Client: The target is ribosome-binding factor A from Rhodospirillales: MKTQAAGPSQRQLRVAEEVRHALSSVFLRGEFRDPVLVGARITVTEVRASPDLKHMTAFVSGLGRDVPPEQFAALKRAGAFFRTEVAKAVKLRVAPDIHFQADTALEYAMKMNEVFARPEVARDIAPVVKTED

The starting nanobody is: QVQLQESGGGLVQAGGSLRLSCAASGNISSSYPLGWYRQAPGKEREFVAGIKGSIIEYADSVKGRFTISRDNAKNTVYLQMNSLKPEDTAVYYCAAFDQEIWFFYWGQGTQVTVSS

Computed backbone of the complex, before any changes:
Amino acid sequence: MKTQAAGPSQRQLRVAEEVRHALSSVFLRGEFRDPVLVGARITVTEVRASPDLKHMTAFVSGLGRDVPPEQFAALKRAGAFFRTEVAKAVKLRVAPDIHFQADTALEYAMKMNEVFARPEVARDIAPVVKTED
Amino acid sequence: QVQLQESGGGLVQAGGSLRLSCAASGNISSSYPLGWYRQAPGKEREFVAGIKGSIIEYADSVKGRFTISRDNAKNTVYLQMNSLKPEDTAVYYCAAFDQEIWFFYWGQGTQVTVSS
Repeated sequence: MKTQAAGPSQRQLRVAEEVRHALSSVFLRGEFRDPVLVGARITVTEVRASPDLKHMTAFVSGLGRDVPPEQFAALKRAGAFFRTEVAKAVKLRVAPDIHFQADTALEYAMKMNEVFARPEVARDIAPVVKTED
Repeated sequence: QVQLQESGGGLVQAGGSLRLSCAASGNISSSYPLGWYRQAPGKEREFVAGIKGSIIEYADSVKGRFTISRDNAKNTVYLQMNSLKPEDTAVYYCAAFDQEIWFFYWGQGTQVTVSS
């Protein structure tokens, strides 16, 4: 069963982009309960969806490129709020958990993924059953 | 949720050895790539070594001097650093990567200083 490549499906890509747009709108409106987030200038650079669409990882930047640690802590505390806002904007059967990372982490994640997803490694990975893990 | 805590850093003379440890807690499996990055002052963070299951990779600059290993029972990854050089001076960060959700975990870092 090799029709599903190691990369994301078209549905994952489409849903991730819809989520990115939804999250960008939330940050543009700036209507947060937490004052740490009210003044924050957060840009959503990219979203990656898990295969089951239950997890969305948003890569973000701030003013001067870095998001301060206190703003990441506030983003994590507001997890339920972000889940609700995404569920309003993107029609999914289960509201996904929203995770936030600095967009500089994307470069490091891509390097590690490249190292461990080389063609000979990817070809040998059993394709089908979660019980393998 | 994965949390990473490094230890074992310090000051050592050139030619010496250090062993770094990284204790991982939370829902981590042998299928997660684990590894080490390092960042010298004024430089970008760079890959040092990684392990996923039986697969191990090293940056060219450390091959033959550094050895990564994992103790799955303790959820701990190790970096044995031999024949240390002043250019190995950096903050060393443990890293874990959840490839399914594309979430990258960092430890807080441990300082390694190699004096000439």

Consultant: Every structure and binding outcome here is a computational prediction, not a measurement.

Client: Numbering sequentially, the first variant changes serine 31 to alanine, isoleucine 51 to threonine, phenylalanine 103 to glycine and phenylalanine 104 to tryptophan. Ser31 has no steady contact and Ile51 grazes target Phe116. In CDR3, Phe103 meets target His99 and Gln101, while Phe104 hydrogen-bonds through its backbone to Gln101 and touches Tyr108, Ala109 and Met112. Stronger or weaker candidate?

Consultant: Much weaker, the prediction says. No reliable pose emerges, so no single swap can be blamed.

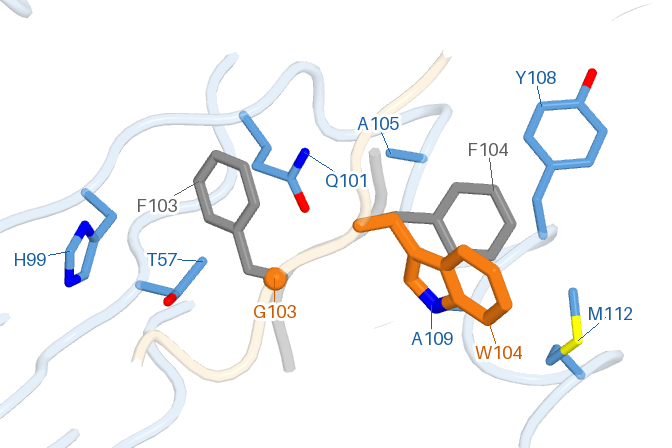
Phenylalanine 103 to glycine and 104 to tryptophan, overlaid on the earlier pose near target His99, Gln101 and Tyr108, with old side chains gray, new ones orange and target residues blue. Here and below, any dashes link polar atoms that lie close in one sampled model; the text follows the consensus of the predictions, so the two can differ.

Client: CDR2's Gly50 only brushes target Phe116. Would glycine 50 to proline lose grip?

Consultant: Yes, its predicted grip loosens. Proline reaches target Met112 and Phe116, but binder Phe97 loses target Asn113. The rigid ring may disturb neighbouring packing.

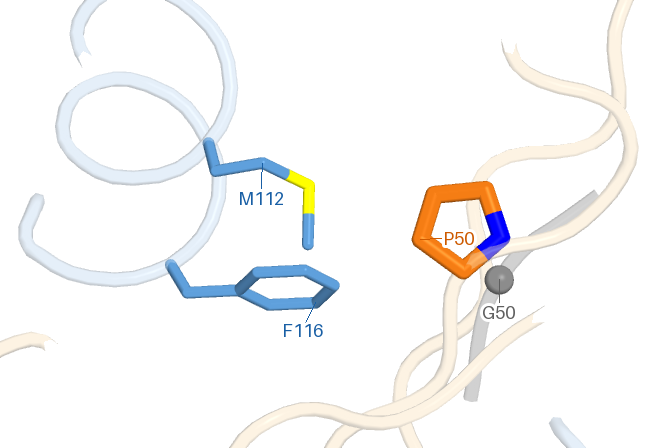
Glycine 50 to proline, beside target Met112 and Phe116.

Client: CDR1's Pro33 rests on target Met112 and Phe116; CDR3's Glu100 touches target Pro51, near the like-charged Asp52. How would binding shift with proline 33 to isoleucine and glutamate 100 to aspartate?

Consultant: It is predicted to strengthen, making this the working design. Both keep their packing partners. Isoleucine may suit that hydrophobic patch, and the shorter aspartate may ease repulsion from Asp52, but their contributions can't be separated.

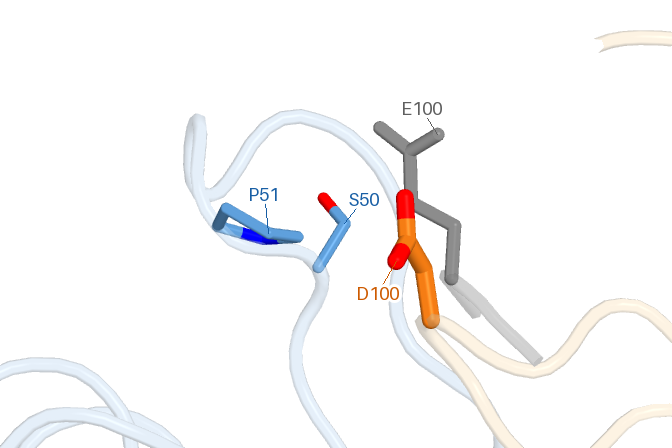
Glutamate 100 to aspartate, beside target Ser50 and Pro51.

Client: CDR3's Phe97 lies against target Ala109, Met112 and Asn113. How would you categorise phenylalanine 97 to isoleucine?

Consultant: Strongly affinity-reducing, as modelled. Isoleucine retains only Met112, suggesting that a broad ring is needed to span this helix face.

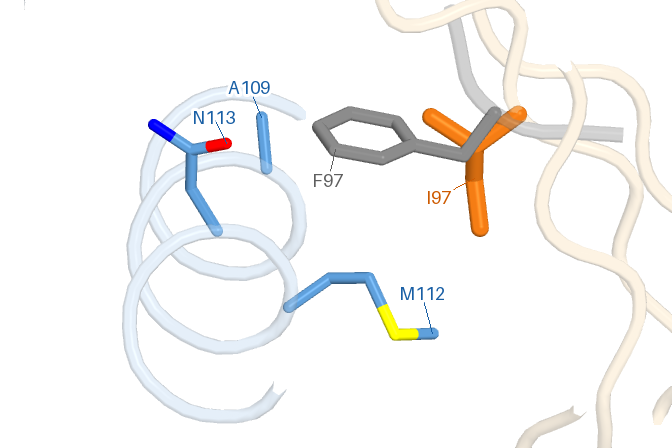
Phenylalanine 97 to isoleucine, with target Ala109, Met112 and Asn113.

Client: In CDR2, Ser54 has no steady partner and Glu57 leans on target Val115 and Phe116. Which way does binding move with serine 54 to threonine and glutamate 57 to aspartate?

Consultant: Downward, in the prediction. Thr54 finds no lasting contact and Asp57 loses Phe116. Shorter reach may matter here, though the swaps come together.

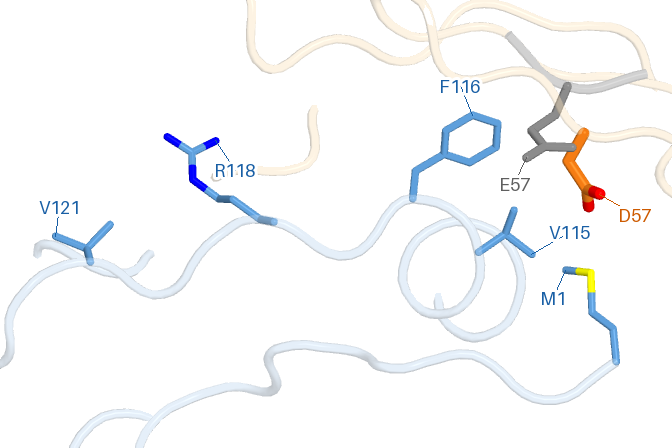
Glutamate 57 to aspartate, near target Val115, Phe116 and Arg118.

Client: CDR2's Ile55 touches target Phe116 and Ala122. Assume isoleucine 55 to arginine. Is binding predicted to drop?

Consultant: No, it's predicted to rise, and this becomes the working design. Arginine still lies against Phe116 and hydrogen-bonds to its backbone, plausibly exploiting an exposed carbonyl near the helix end. Framework Tyr37 also regains packing and a hydrogen bond with target Tyr108.

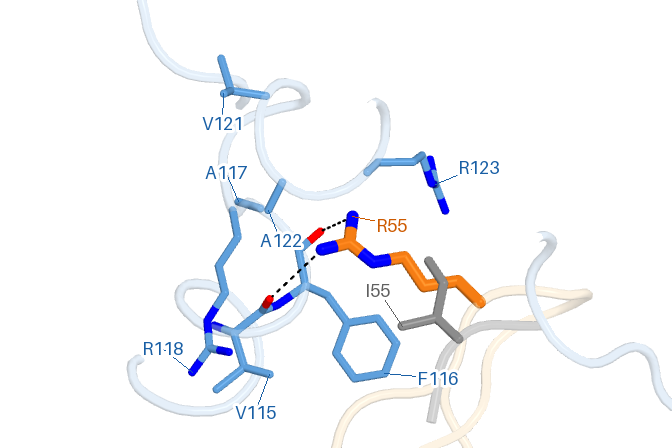
Isoleucine 55 to arginine, near target Phe116, Arg118 and Ala122.

Client: Is glutamate 57 to aspartate alone a stronger or weaker candidate? Glu57 still touches target Val115 and Phe116.

Consultant: Far weaker, as computed. Aspartate keeps both partners, but the pose shifts and CDR3 loses target Ser50 and Leu106. The local contacts don't explain so large a fall.

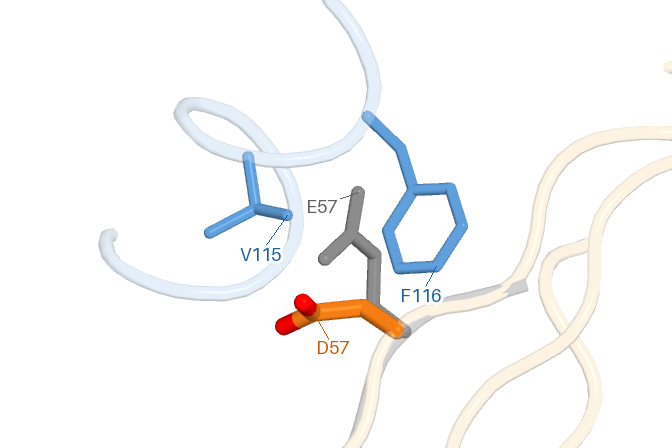
Glutamate 57 to aspartate beside target Val115 and Phe116, with the old binder overlaid on the new pose.

Client: Take glycine 53 to tyrosine, serine 54 to methionine, glutamate 57 to alanine and aspartate 100 to threonine. The first two lack steady contacts, Glu57 meets target Val115 and Phe116, and Asp100 meets target Ser50 and Pro51. Would this variant lose grip?

Consultant: Yes, its predicted grip loosens sharply. With no dependable pose, the cause stays unclear.

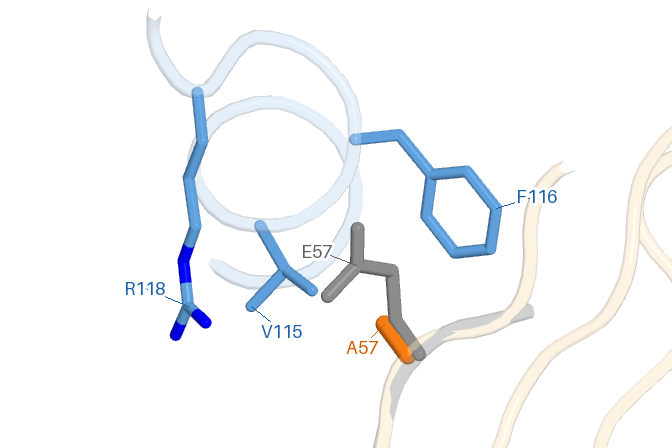
Glutamate 57 to alanine, overlaid on the earlier pose near target Val115, Phe116 and Arg118.

Client: How would binding shift with isoleucine 33 to arginine, glycine 50 to serine, lysine 52 to phenylalanine and isoleucine 101 to tyrosine? Ile33 touches target Met112 and Phe116, Lys52 touches Phe116, and Gly50 grazes it. Ile101 meets target Ser50, His55 and His99, with a backbone hydrogen bond to Thr57.

Consultant: It is predicted to weaken greatly. Arg33 hydrogen-bonds to target Asn113's backbone, and Ser50 and Phe52 on the binder contact Phe116. But the pose moves, Tyr101 loses His99, and binder Gln99 loses its hydrogen bond to Asn113. The added bulk may crowd the interface.

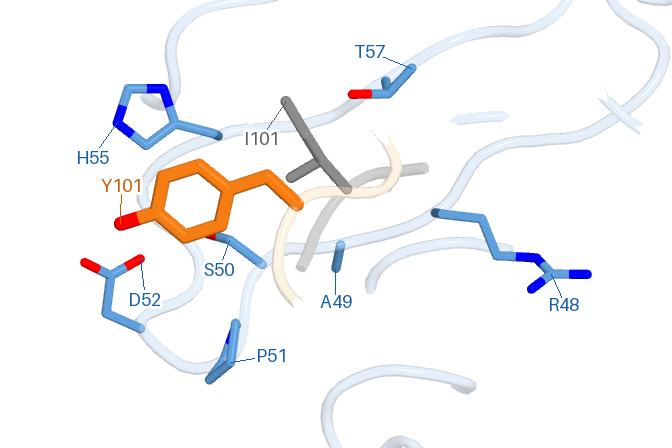
Isoleucine 101 to tyrosine, near target Ser50, His55 and Thr57.

Client: How would you categorise glycine 50 to serine with glutamate 57 to aspartate? Gly50 skims target Phe116; Glu57 touches it and Val115.

Consultant: Strongly affinity-reducing, in the model. Serine settles against Phe116, but aspartate loses it, and binder Tyr37, Phe47 and Phe97 each lose a helix contact. As with proline, position 50 may lack room for a side chain, though serine isn't isolated.

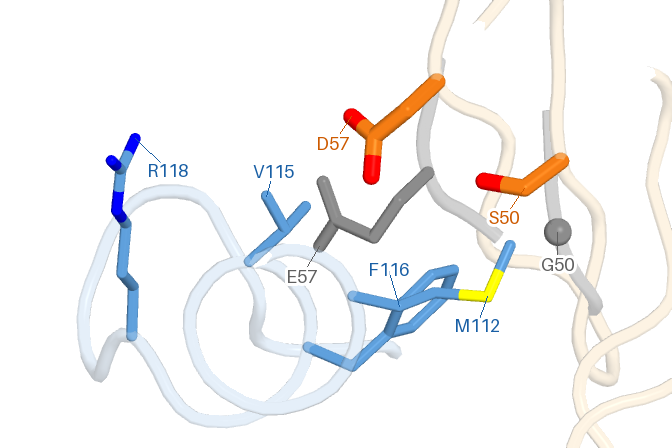
Glycine 50 to serine and glutamate 57 to aspartate, near target Met112, Val115 and Phe116.

Client: Consider isoleucine 33 to valine, isoleucine 56 to threonine, aspartate 100 to glutamate and tryptophan 102 to phenylalanine. Ile56 has no steady partner. On the target, Ile33 touches Met112 and Phe116, Asp100 touches Ser50 and Pro51, and Trp102 spans Arg48, Phe59, Leu106, Ala109, Met110 and Asn113. Which way does binding move?

Consultant: Steeply downward, as predicted, without a trustworthy pose. Shrinking two hydrophobic side chains and restoring an acid near target Asp52 could each contribute.

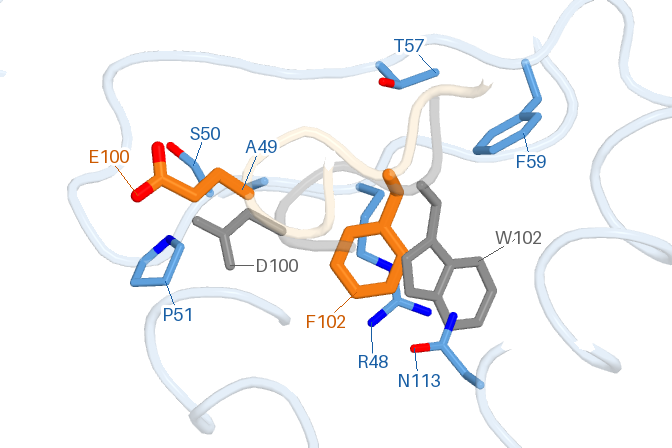
Tryptophan 102 to phenylalanine and aspartate 100 to glutamate, overlaid on the earlier pose near target Arg48, Pro51 and Phe59.

Client: Assume tryptophan 102 to tyrosine and phenylalanine 104 to leucine. Trp102 fills that site between strands and helix; Phe104 touches target Tyr108 and Ala109 and hydrogen-bonds to Gln101. Is binding predicted to drop?

Consultant: No, it's predicted to stay about level, and the working design stands. Tyrosine keeps tryptophan's partners and hydrogen-bonds to target Arg48. Leucine preserves phenylalanine's contacts, including the backbone bond, so similar coverage probably explains the tie.

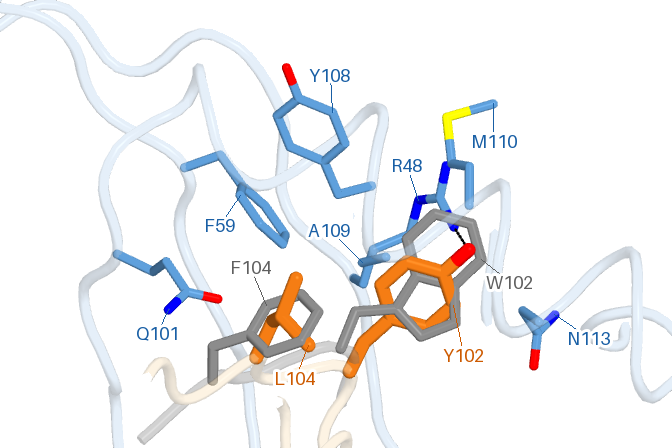
Tryptophan 102 to tyrosine and phenylalanine 104 to leucine, with target Arg48, Phe59, Gln101 and Tyr108.

Client: Ile56 has no steady contact, while Phe103 covers target Thr57, His99 and Gln101. Does isoleucine 56 to valine with phenylalanine 103 to proline make a stronger or weaker candidate?

Consultant: Much weaker, as modelled. Valine just grazes target Asp124 and Ala126. Proline hardly reaches Thr57 and Gln101 and loses His99; it may also distort a stretch that hydrogen-bonds to the target's strands.

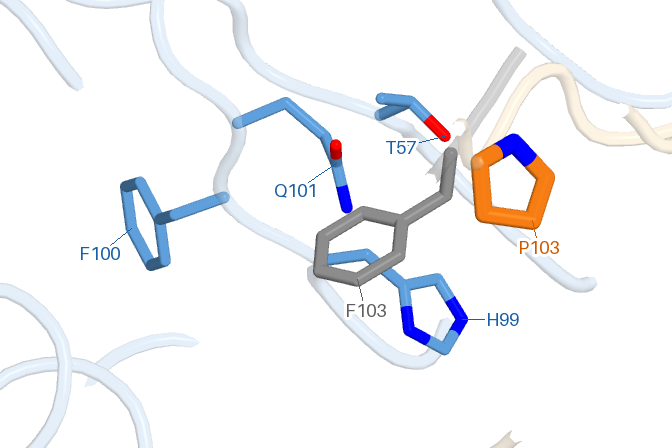
Phenylalanine 103 to proline, near target Thr57, His99 and Gln101.

Client: Would serine 54 to glycine, arginine 55 to valine, tryptophan 102 to phenylalanine and phenylalanine 103 to tyrosine lose grip? Ser54 has no steady partner, Arg55 hydrogen-bonds to target Phe116, Trp102 bridges strands and helix, and Phe103 covers target Thr57, His99 and Gln101.

Consultant: Yes, the modelled grip loosens. Val55 touches Phe116 without the hydrogen bond, and Phe102 misses target Leu106. Tyr103 gives up Thr57 but hydrogen-bonds to target Phe100's backbone, apparently too little compensation.

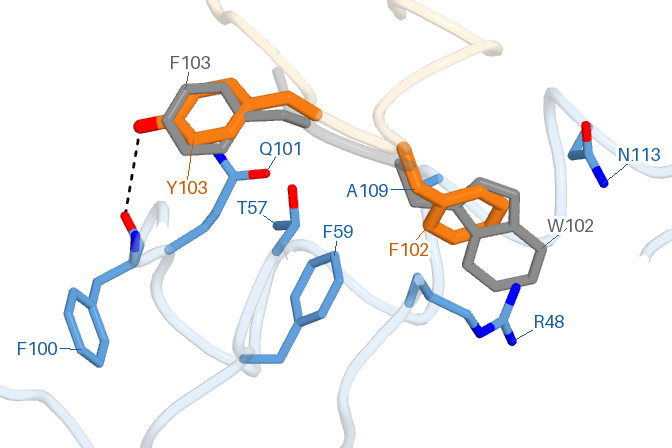
Tryptophan 102 to phenylalanine and phenylalanine 103 to tyrosine, near target Arg48, Phe59 and Phe100.

Client: How would binding shift with serine 29 to threonine, isoleucine 56 to threonine, glutamate 57 to aspartate and phenylalanine 103 to leucine? The first two lack steady contacts, Glu57 meets target Val115 and Phe116, and Phe103 meets target Thr57, His99 and Gln101.

Consultant: It is predicted to strengthen, so all four are carried forward. Thr29 has no steady partner, Thr56 grazes target Phe116 and Arg123, Asp57 keeps both contacts, and Leu103 keeps His99 and Gln101. Binder Phe104 gains target Ala105. Since Asp57 alone is predicted to hurt, its effect seems to depend on the accompanying swaps; the contacts don't show how.

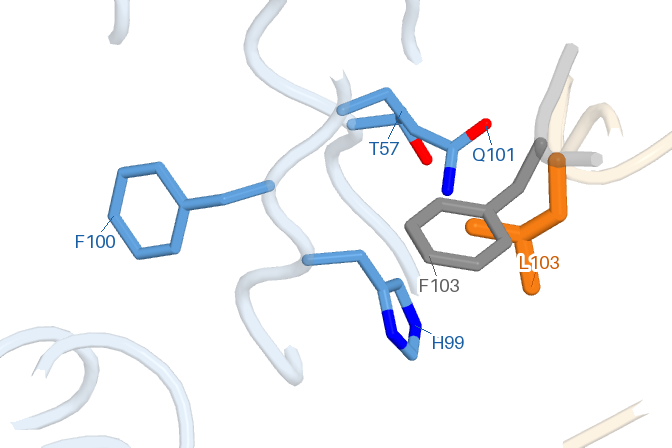
Phenylalanine 103 to leucine, near target Thr57, His99 and Gln101.

Client: Which design is best overall?

Consultant: That one, with a confidently modelled interface and far better predicted binding than the start: QVQLQESGGGLVQAGGSLRLSCAASGNITSSYILGWYRQAPGKEREFVAGIKGSRTDYADSVKGRFTISRDNAKNTVYLQMNSLKPEDTAVYYCAAFDQDIWLFYWGQGTQVTVSS

It carries Thr29, Ile33, Arg55, Thr56, Asp57, Asp100 and Leu103.

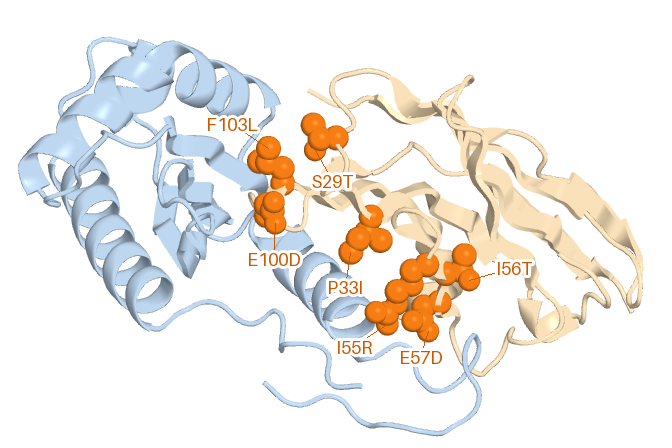
The final complex, target pale blue and binder pale orange, with side chains that differ from the start as orange spheres.

Client: What does this target want from a binder?

Consultant: The predictions favor hydrophobic cover along the target's helix from Tyr108 to Phe116, supplied by binder Ile33, Tyr37, Phe47, an aromatic ring at 97, and phenylalanine or perhaps leucine at 104. At the helix end, they favor binder Arg55, which in the final model hydrogen-bonds to the backbone of target Val115, Phe116 and Arg118.

In CDR3, they favor tryptophan or possibly tyrosine at 102, leucine or phenylalanine at 103, and perhaps the shorter acid at 100. The backbone bonds from binder 101 and 104 to target Thr57 and Gln101 seem worth preserving.

They disfavor replacing Gly50, shrinking Phe97 and, less certainly, glycine or proline at 103 or phenylalanine at 102. Aspartate at 57 is best avoided unless its accompanying swaps come too.